# Mutating a minibinder against Natterin-3

The target was Natterin-3 from Mirini: MAGYGWVPPSHCSGTFHWVPSNDGSVPPGAVQAGQDGDGGPLFVGRAFHQGDVIPCKVSVTHGCAYLPFGGQEVMSHNYEVLVSRHIAWQPSRDGEIPSDAIRIGQSSDGEPLYAGRVMHEGTFTPGKVHPSHKCLYIPYGGEEIRFTEYEIMILI

The starting minibinder was: RRRKIRRDAQGRPAYSDGEILIELSEFFYEVAEDPDYEEEFFELAAELGLSEKTTRNFLDLMEEDRAQ

Structure prediction before any mutation:
Amino acid sequence: MAGYGWVPPSHCSGTFHWVPSNDGSVPPGAVQAGQDGDGGPLFVGRAFHQGDVIPCKVSVTHGCAYLPFGGQEVMSHNYEVLVSRHIAWQPSRDGEIPSDAIRIGQSSDGEPLYAGRVMHEGTFTPGKVHPSHKCLYIPYGGEEIRFTEYEIMILI
Amino acid sequence: RRRKIRRDAQGRPAYSDGEILIELSEFFYEVAEDPDYEEEFFELAAELGLSEKTTRNFLDLMEEDRAQ
């Protein structure tokens, strides 16, 4: 059943790994972080955009990933999905990064970015924790929305 | 292990930002056990239009992932 482009043995040596995916697909073991407004599941991903590797929400029902950047919700059809059985969410605030947080990506300046999520309008939405900005940003409703209290993703 | 990349009619790399992530990630895992792999990684990234700074950021991220 191994498909074209699947290469788990060569990079699946730890407690988590990233799986290249596209068009809303998610692999087995993907980390679900929430739901969109229509009840569709949202998964933890990352995508490259203009020099940044950005934590994003992967929407199976919308067929893409959405990432927070530049005040906007940016769409990407190609992304990586986090796969792990060792993820937990813990309260955080003001860009604070616990020692067990996983670096997901970075800004173009090289600042590490982390995955977080927040309850907004009835569901959890995953996004990027930006330490120097002291917040979580989520891609929601076409916008990049800022929160100072949220949950941050950690490795357990 | 030089990869050939797609190009448009004007000879420019024909990759979206999202596709660049996938291309570099896949290449990294093909070559990461070769002690001299960094030169090839920077060559591919340059062909894809990335600056040396952005390429270093990618490489550092991939190495952190692998060290996990």

All structures and binding effects described here were computed, and none was measured.

## E40T and L61F

In the binder, Glu40 made no steady contact, while Leu61 lay against the target's Val53, Arg103, Gly105 and Gln106. In sum, the pair was a predicted setback. Phe61 reached target Arg46 and Ile104, but binder Lys53, Thr54 and Asn57 lost packing, as though the larger ring had displaced their helix.

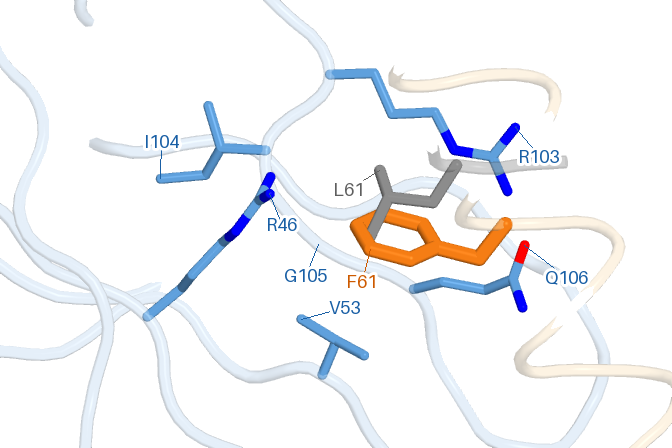
L61F, with the old side chain gray, the new one orange, and target residues including Arg46, Val53 and Gln106 blue. The close-ups each come from a single predicted structure, whose polar contacts are dashed; a bond that most other predictions lack is treated as absent in the text.

## G18Q, Y29T, M62Q and D65E

Binder Gly18 grazed target Phe48, Ser76 and Asn78, and Tyr29 met target His11. Met62 brushed the target's Arg46, with which Asp65 formed a salt bridge. Together the mutations seemed strongly unfavorable to predicted binding. Glu65 kept the bridge, but Thr29 lost contact and binder Asp17 left target His49, perhaps because Gln18 needed more room.

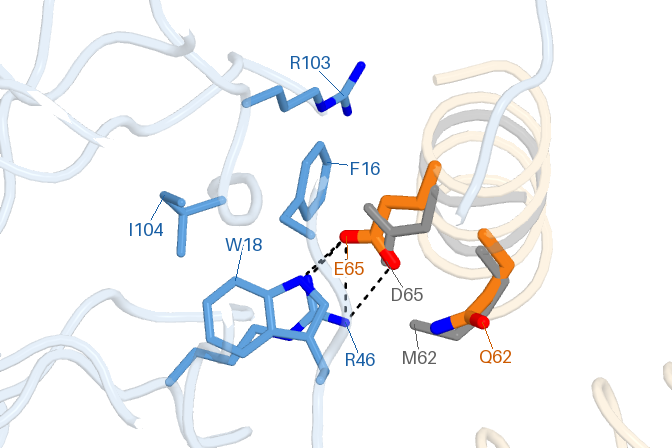
D65E and M62Q near target Trp18, Arg46 and Arg103.

## L21F and M62F

Binder Leu21 rested on target Ala47, Tyr79 and Glu80, while Met62 only skimmed target Arg46. Introducing both phenylalanines raised predicted affinity, and this became the best design so far. Phe21 gave up Tyr79 but added target Arg46, Phe48 and Val53, whereas Phe62 stayed marginal. A broader nonpolar face at position 21 may have helped, though neither mutation was tested alone.

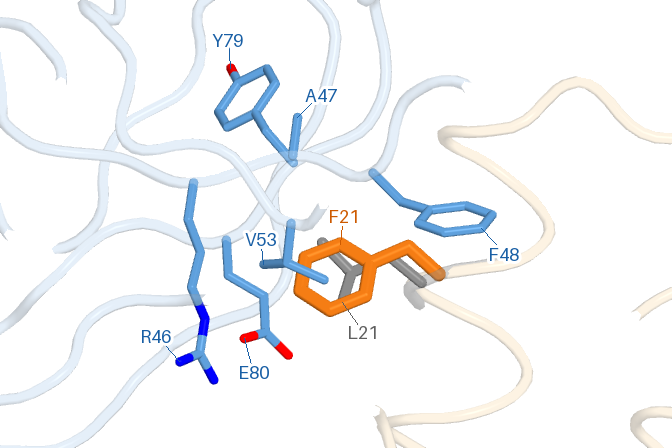
L21F among target Arg46, Ala47, Phe48, Val53, Tyr79 and Glu80.

## E40D and F58I

Binder Glu40 lay off the interface, and Phe58 touched target Phe48 and Val53. The modeled complex suggested essentially unchanged binding, so the pair was not kept. Ile58 held Phe48 but not Val53, which implied that a ring was dispensable there.

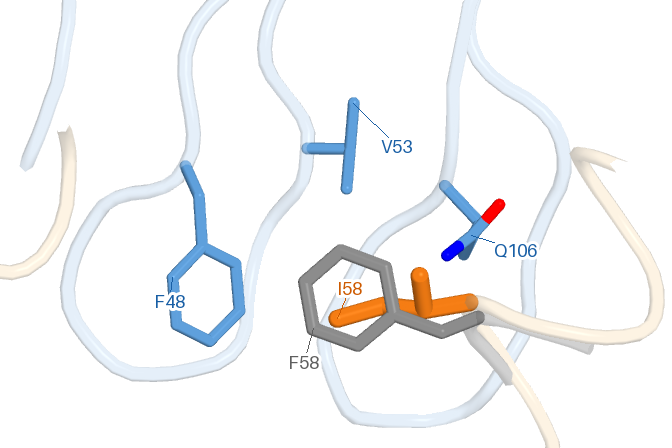
F58I beside target Phe48, Val53 and Gln106.

## I20N and F62Y

Binder Ile20 leaned on target Phe48, and Phe62 just reached target Arg46. The prediction amounted to a large setback. Asn20 made no steady contact, Tyr62 remained marginal, and the binder shifted, parting its Leu50 from Phe48 and breaking its Glu64 salt bridge to target Arg103. Added polarity at either site may have disturbed the packing of the helices.

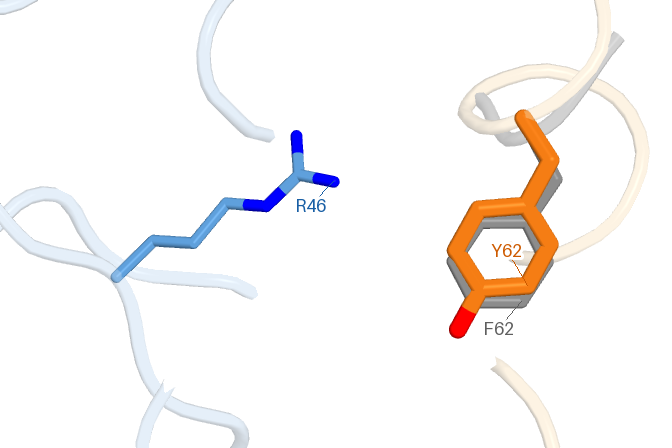
F62Y beside target Arg46.

## R2K, A32V, F58I and E64Y

Binder Arg2 and Ala32 had no steady partners, Phe58 touched target Phe48 and Val53, and Glu64 paired with target Arg103. This set appeared favorable to computed binding, and all four mutations joined the best design so far. Tyr64 lay against Arg103 and hydrogen-bonded to its backbone, plausibly a better fit than the salt bridge. The others seemed less likely contributors: Lys2 stayed clear, Val32 only grazed target Pro9, and Ile58 had been part of a neutral variant.

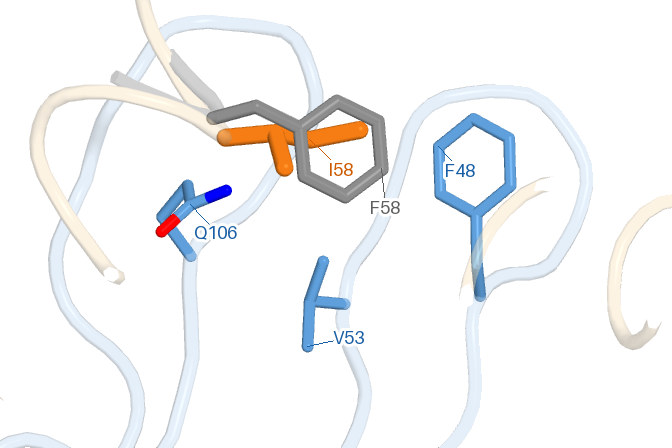
F58I with target Phe48, Val53 and Gln106.

## D17E and F21L

Binder Asp17 touched target Phe48 and His49 and hydrogen-bonded to the Gln50 backbone. Phe21 covered target Arg46, Ala47, Phe48, Val53 and Glu80. Introducing the pair left predicted affinity about level, and it was not adopted. Glu17 kept the old contacts and added a hydrogen bond to His49, while Leu21 lost only Val53. Either both were tolerated or their effects cancelled.

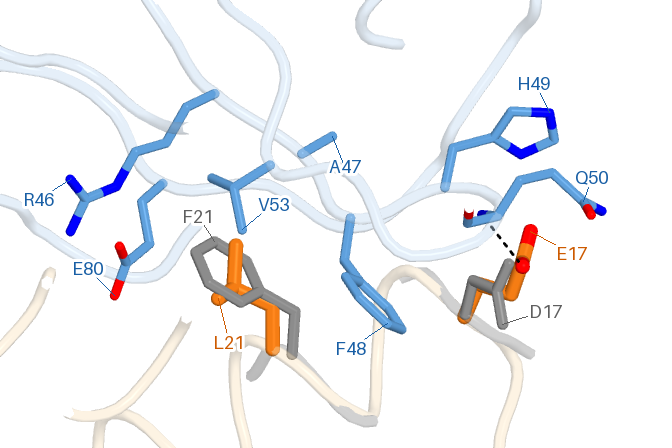
F21L and D17E with target Phe48, His49, Gln50 and Val53.

## D17R and D65G

Binder Asp17 held the target at Phe48, His49 and Gln50, and Asp65 paired with target Arg46. The model suggested much looser binding with both acids replaced. Arg17 retained only Phe48 and Gly65 had no steady partner, so the likely cost was losing a polar anchor on each contacting helix.

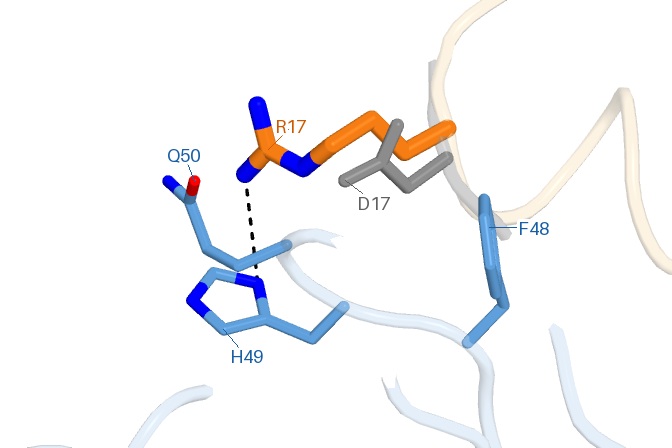
D17R near target Phe48, His49 and Gln50.

## E19T, T54N, Y64Q and Q68S

Binder Glu19 grazed target Asn78, while Thr54, Tyr64 and Gln68 met target Phe48, Arg103 and Phe16, respectively. Overall, this variant was a computed step backward. Those partners all remained, and Thr19 gained a hydrogen bond to Asn78. Gln64, however, bonded to Arg103 without holding its backbone, and losing the tyrosine may have outweighed the gain.

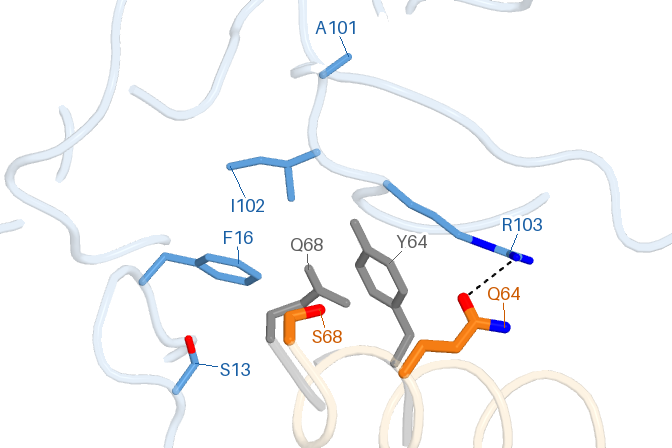
Y64Q and Q68S near target Phe16 and Arg103.

## F21L, I22Q, E33D and Y64Q

Binder Phe21 covered the patch around target Phe48, and Ile22 touched target Pro20, Asn78 and Tyr79. Glu33 skimmed target Pro9, and Tyr64 held target Arg103. The combination seemed unfavorable to predicted binding. Gln22 made new hydrogen bonds, but Leu21 lost target Arg46 and Gln64 again missed the Arg103 backbone. Surface hydrogen bonds compete with water and may have repaid little.

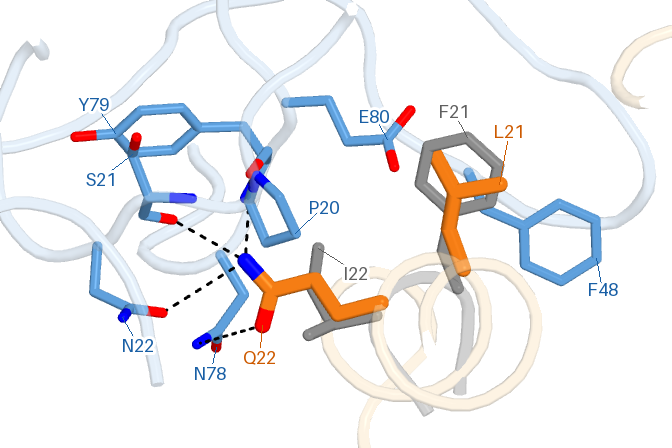
F21L and I22Q with target Pro20, Phe48, Asn78 and Tyr79.

## S16R and D17N

Binder Ser16 brushed target Asn78, and Asp17 engaged target Phe48, His49 and Gln50. Introducing these mutations lowered predicted affinity. Arg16 made only glancing contacts, and Asn17 kept just Phe48. Because asparagine is nearly the shape of aspartate, this pointed to a role for the negative charge.

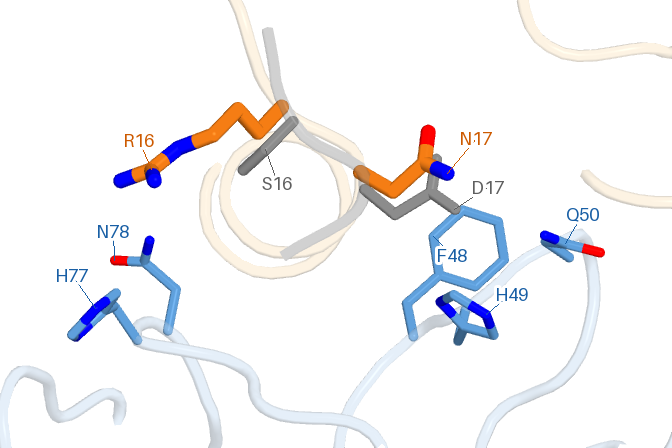
D17N and S16R near target Phe48, His49, Gln50 and Asn78.

## I22L, L61M, D65Q and Q68E

Binder Ile22 touched target Pro20, Asn78 and Tyr79, and Leu61 sat among target Arg46, Val53, Arg103, Gly105 and Gln106. Asp65 and Gln68 met target Arg46 and Phe16. The modeled complex indicated far weaker binding. Glu68 kept Phe16, but Leu22 lost Tyr79, Met61 retained only Arg46 and Val53, and Gln65 reduced the salt bridge to a hydrogen bond. Binder Tyr64 also lost its backbone bond, suggesting that the third helix had loosened.

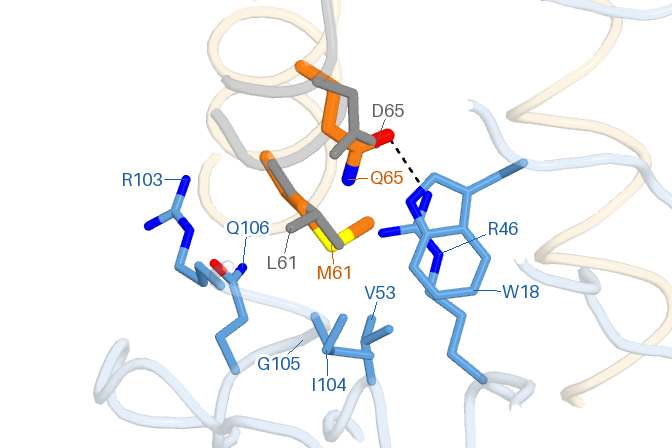
L61M and D65Q among target Arg46, Val53, Arg103 and Gln106.

## D17N, S25M, N57K and L61K

Binder Asp17 hydrogen-bonded to target Gln50, Ser25 to target Glu80, and Asn57 to target Gln106 and Ser108. Leu61 lay between the target's Arg46 and Arg103. The predicted result was a severe setback. The binder could not be placed reliably, so no contacts could be read, though lysine between two arginines would probably be repelled.

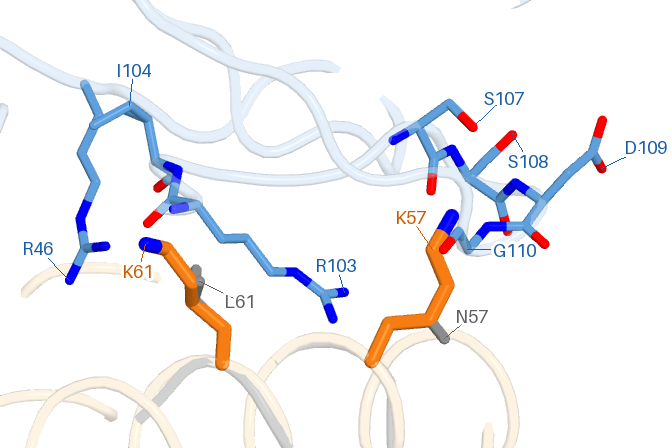
L61K and N57K, laid onto the earlier design's pose, near target Arg46, Arg103 and Ser108.

## D17E, F21Y, Y64F and Q68H

Binder Asp17 and Phe21 both touched target Phe48, Tyr64 bonded to the target's Arg103 backbone, and Gln68 met target Phe16. These mutations appeared to work against modeled binding. Glu17 and His68 kept their partners, Tyr21 hydrogen-bonded to target Arg46 and Glu80 but left Ala47, and Phe64 lost the backbone bond. Removing one hydroxyl, or burying the other, could have been responsible.

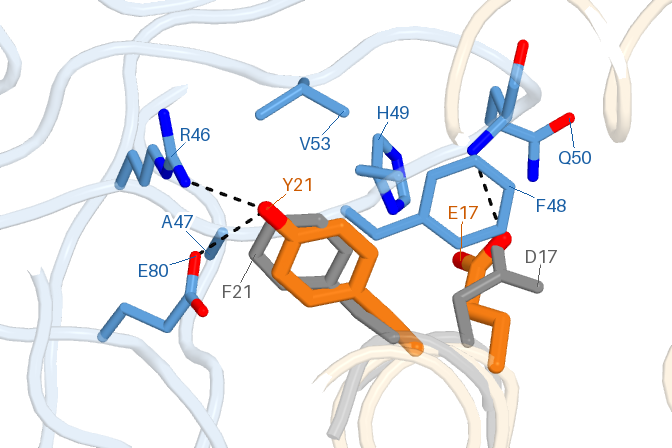
F21Y and D17E with target Arg46, Phe48, His49 and Glu80.

## G18N, E26D, D65E and R66K

Binder Gly18 sat close to target Phe48, Ser76 and Asn78, and Glu26 skimmed target Ala2 and Pro20. Asp65 and Arg66 met target Arg46 and His11. Introducing the set reduced expected affinity. Glu65 kept the salt bridge, while Asp26 and Lys66 had no steady partners. Asn18 bonded to the target backbone, but binder Ile22 lost target Tyr79 and Ser25 lost target Glu80, as if the added side chain had wedged the helix away.

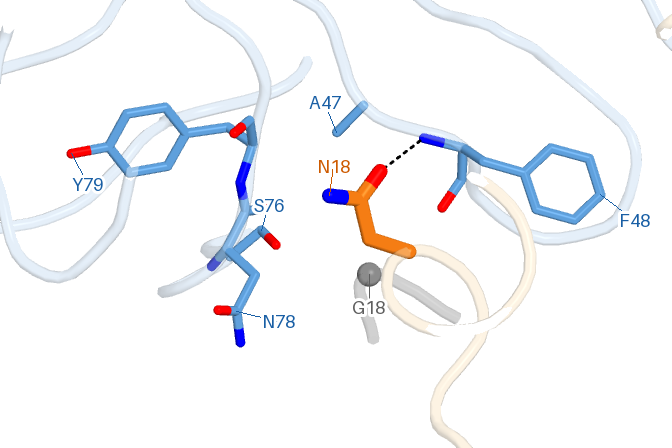
G18N among target Ala47, Phe48, Ser76 and Asn78.

## E19Q, I22Y, E33G and L61H

Binder Glu19 and Glu33 grazed target Asn78 and Pro9. Ile22 lay on target Pro20, Asn78 and Tyr79, and Leu61 filled the site beside target Val53. The model pointed to a large loss of binding. Tyr22 reached target Tyr4 at the expense of Asn78 and Tyr79, and His61 kept only target Val53 and Gln106. Both rings probably fitted less well than the aliphatic side chains.

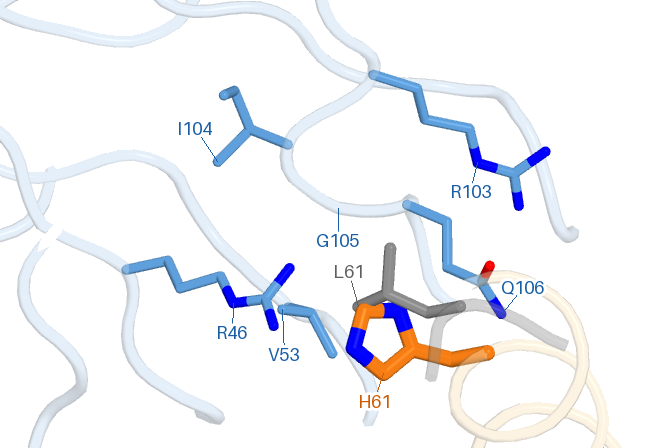
L61H among target Arg46, Val53, Arg103 and Gln106.

## D17E, E33G, Y64D and R66Y

Binder Asp17 held target Phe48 through Gln50, Glu33 brushed target Pro9, and Tyr64 and Arg66 lay against target Arg103 and His11. On balance, the variant was a predicted setback. Glu17 and Tyr66 preserved their contacts, and Gly33 had none. Asp64 formed a salt bridge with Arg103, apparently a poor exchange for the tyrosine's packing and backbone bond.

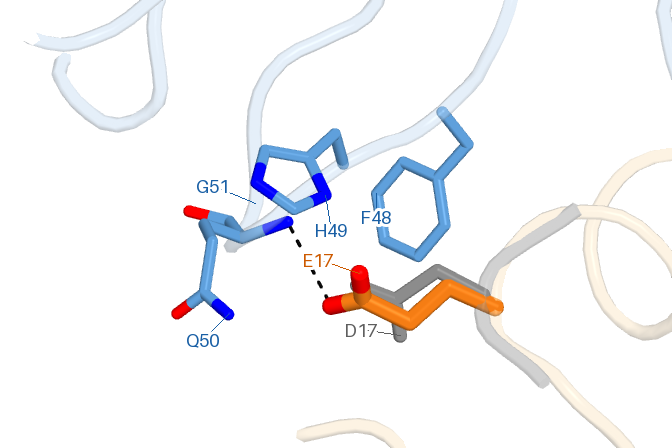
D17E beside target Phe48, His49, Gln50 and Gly51.

## D17Y and K53Y

Binder Asp17 engaged target Phe48, His49 and Gln50, whereas Lys53 only skirted target Ser108 and Asp109. The two tyrosines seemed highly unfavorable to computed binding. No dependable placement emerged, so contacts could not explain the result, although earlier variants made the loss of Asp17 the likelier cause.

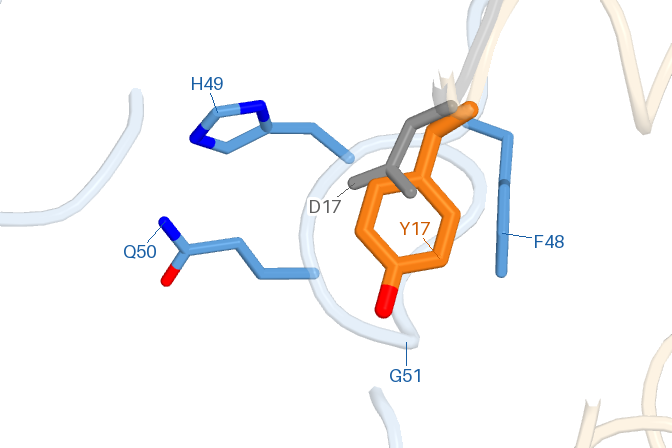
D17Y, laid onto the earlier design's pose, near target Phe48, His49 and Gln50.

## The final design and what the target favored

The best design overall carried L21F and M62F together with R2K, A32V, F58I and E64Y: RKRKIRRDAQGRPAYSDGEIFIELSEFFYEVVEDPDYEEEFFELAAELGLSEKTTRNILDLFEYDRAQ

It was predicted to bind far better than the starting design, with a confidently modeled interface.

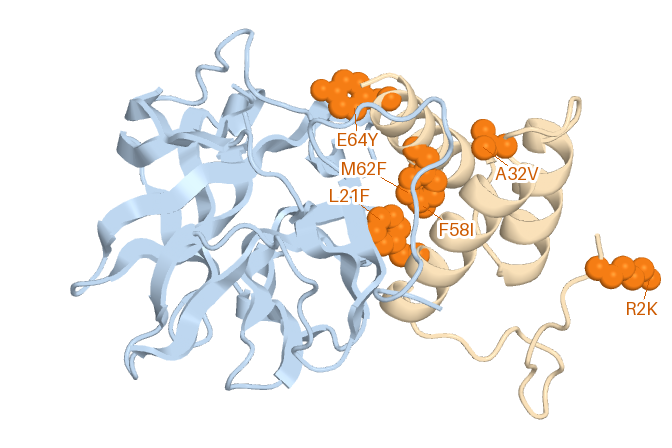
The final complex, with the target pale blue, the binder pale orange, and side chains that differ from the start as orange spheres.

The predictions favored a largely nonpolar cover for target Phe48, supplied by binder Phe21, Leu50, Thr54 and Ile58. Leucine at 21 and phenylalanine at 58 also appeared workable. Leucine was preferred at binder position 61, where every variant bearing phenylalanine, methionine, lysine or histidine fared worse.

Around that core, the models favored an acid at binder position 17 for target His49 and Gln50, aspartate at 65 for target Arg46, and tyrosine at 64, whose ring and hydroxyl both suited target Arg103. Binder Ile22 added packing, and Ser25 and Asn57 supplied hydrogen bonds.

Mutations always came in groups, so these preferences remained inferences. With that caveat, the predictions argued against removing the binder's acids at 17 and 65, enlarging Gly18, putting polar side chains at 20, 22 or 61, or trading close packing for extra hydrogen bonds.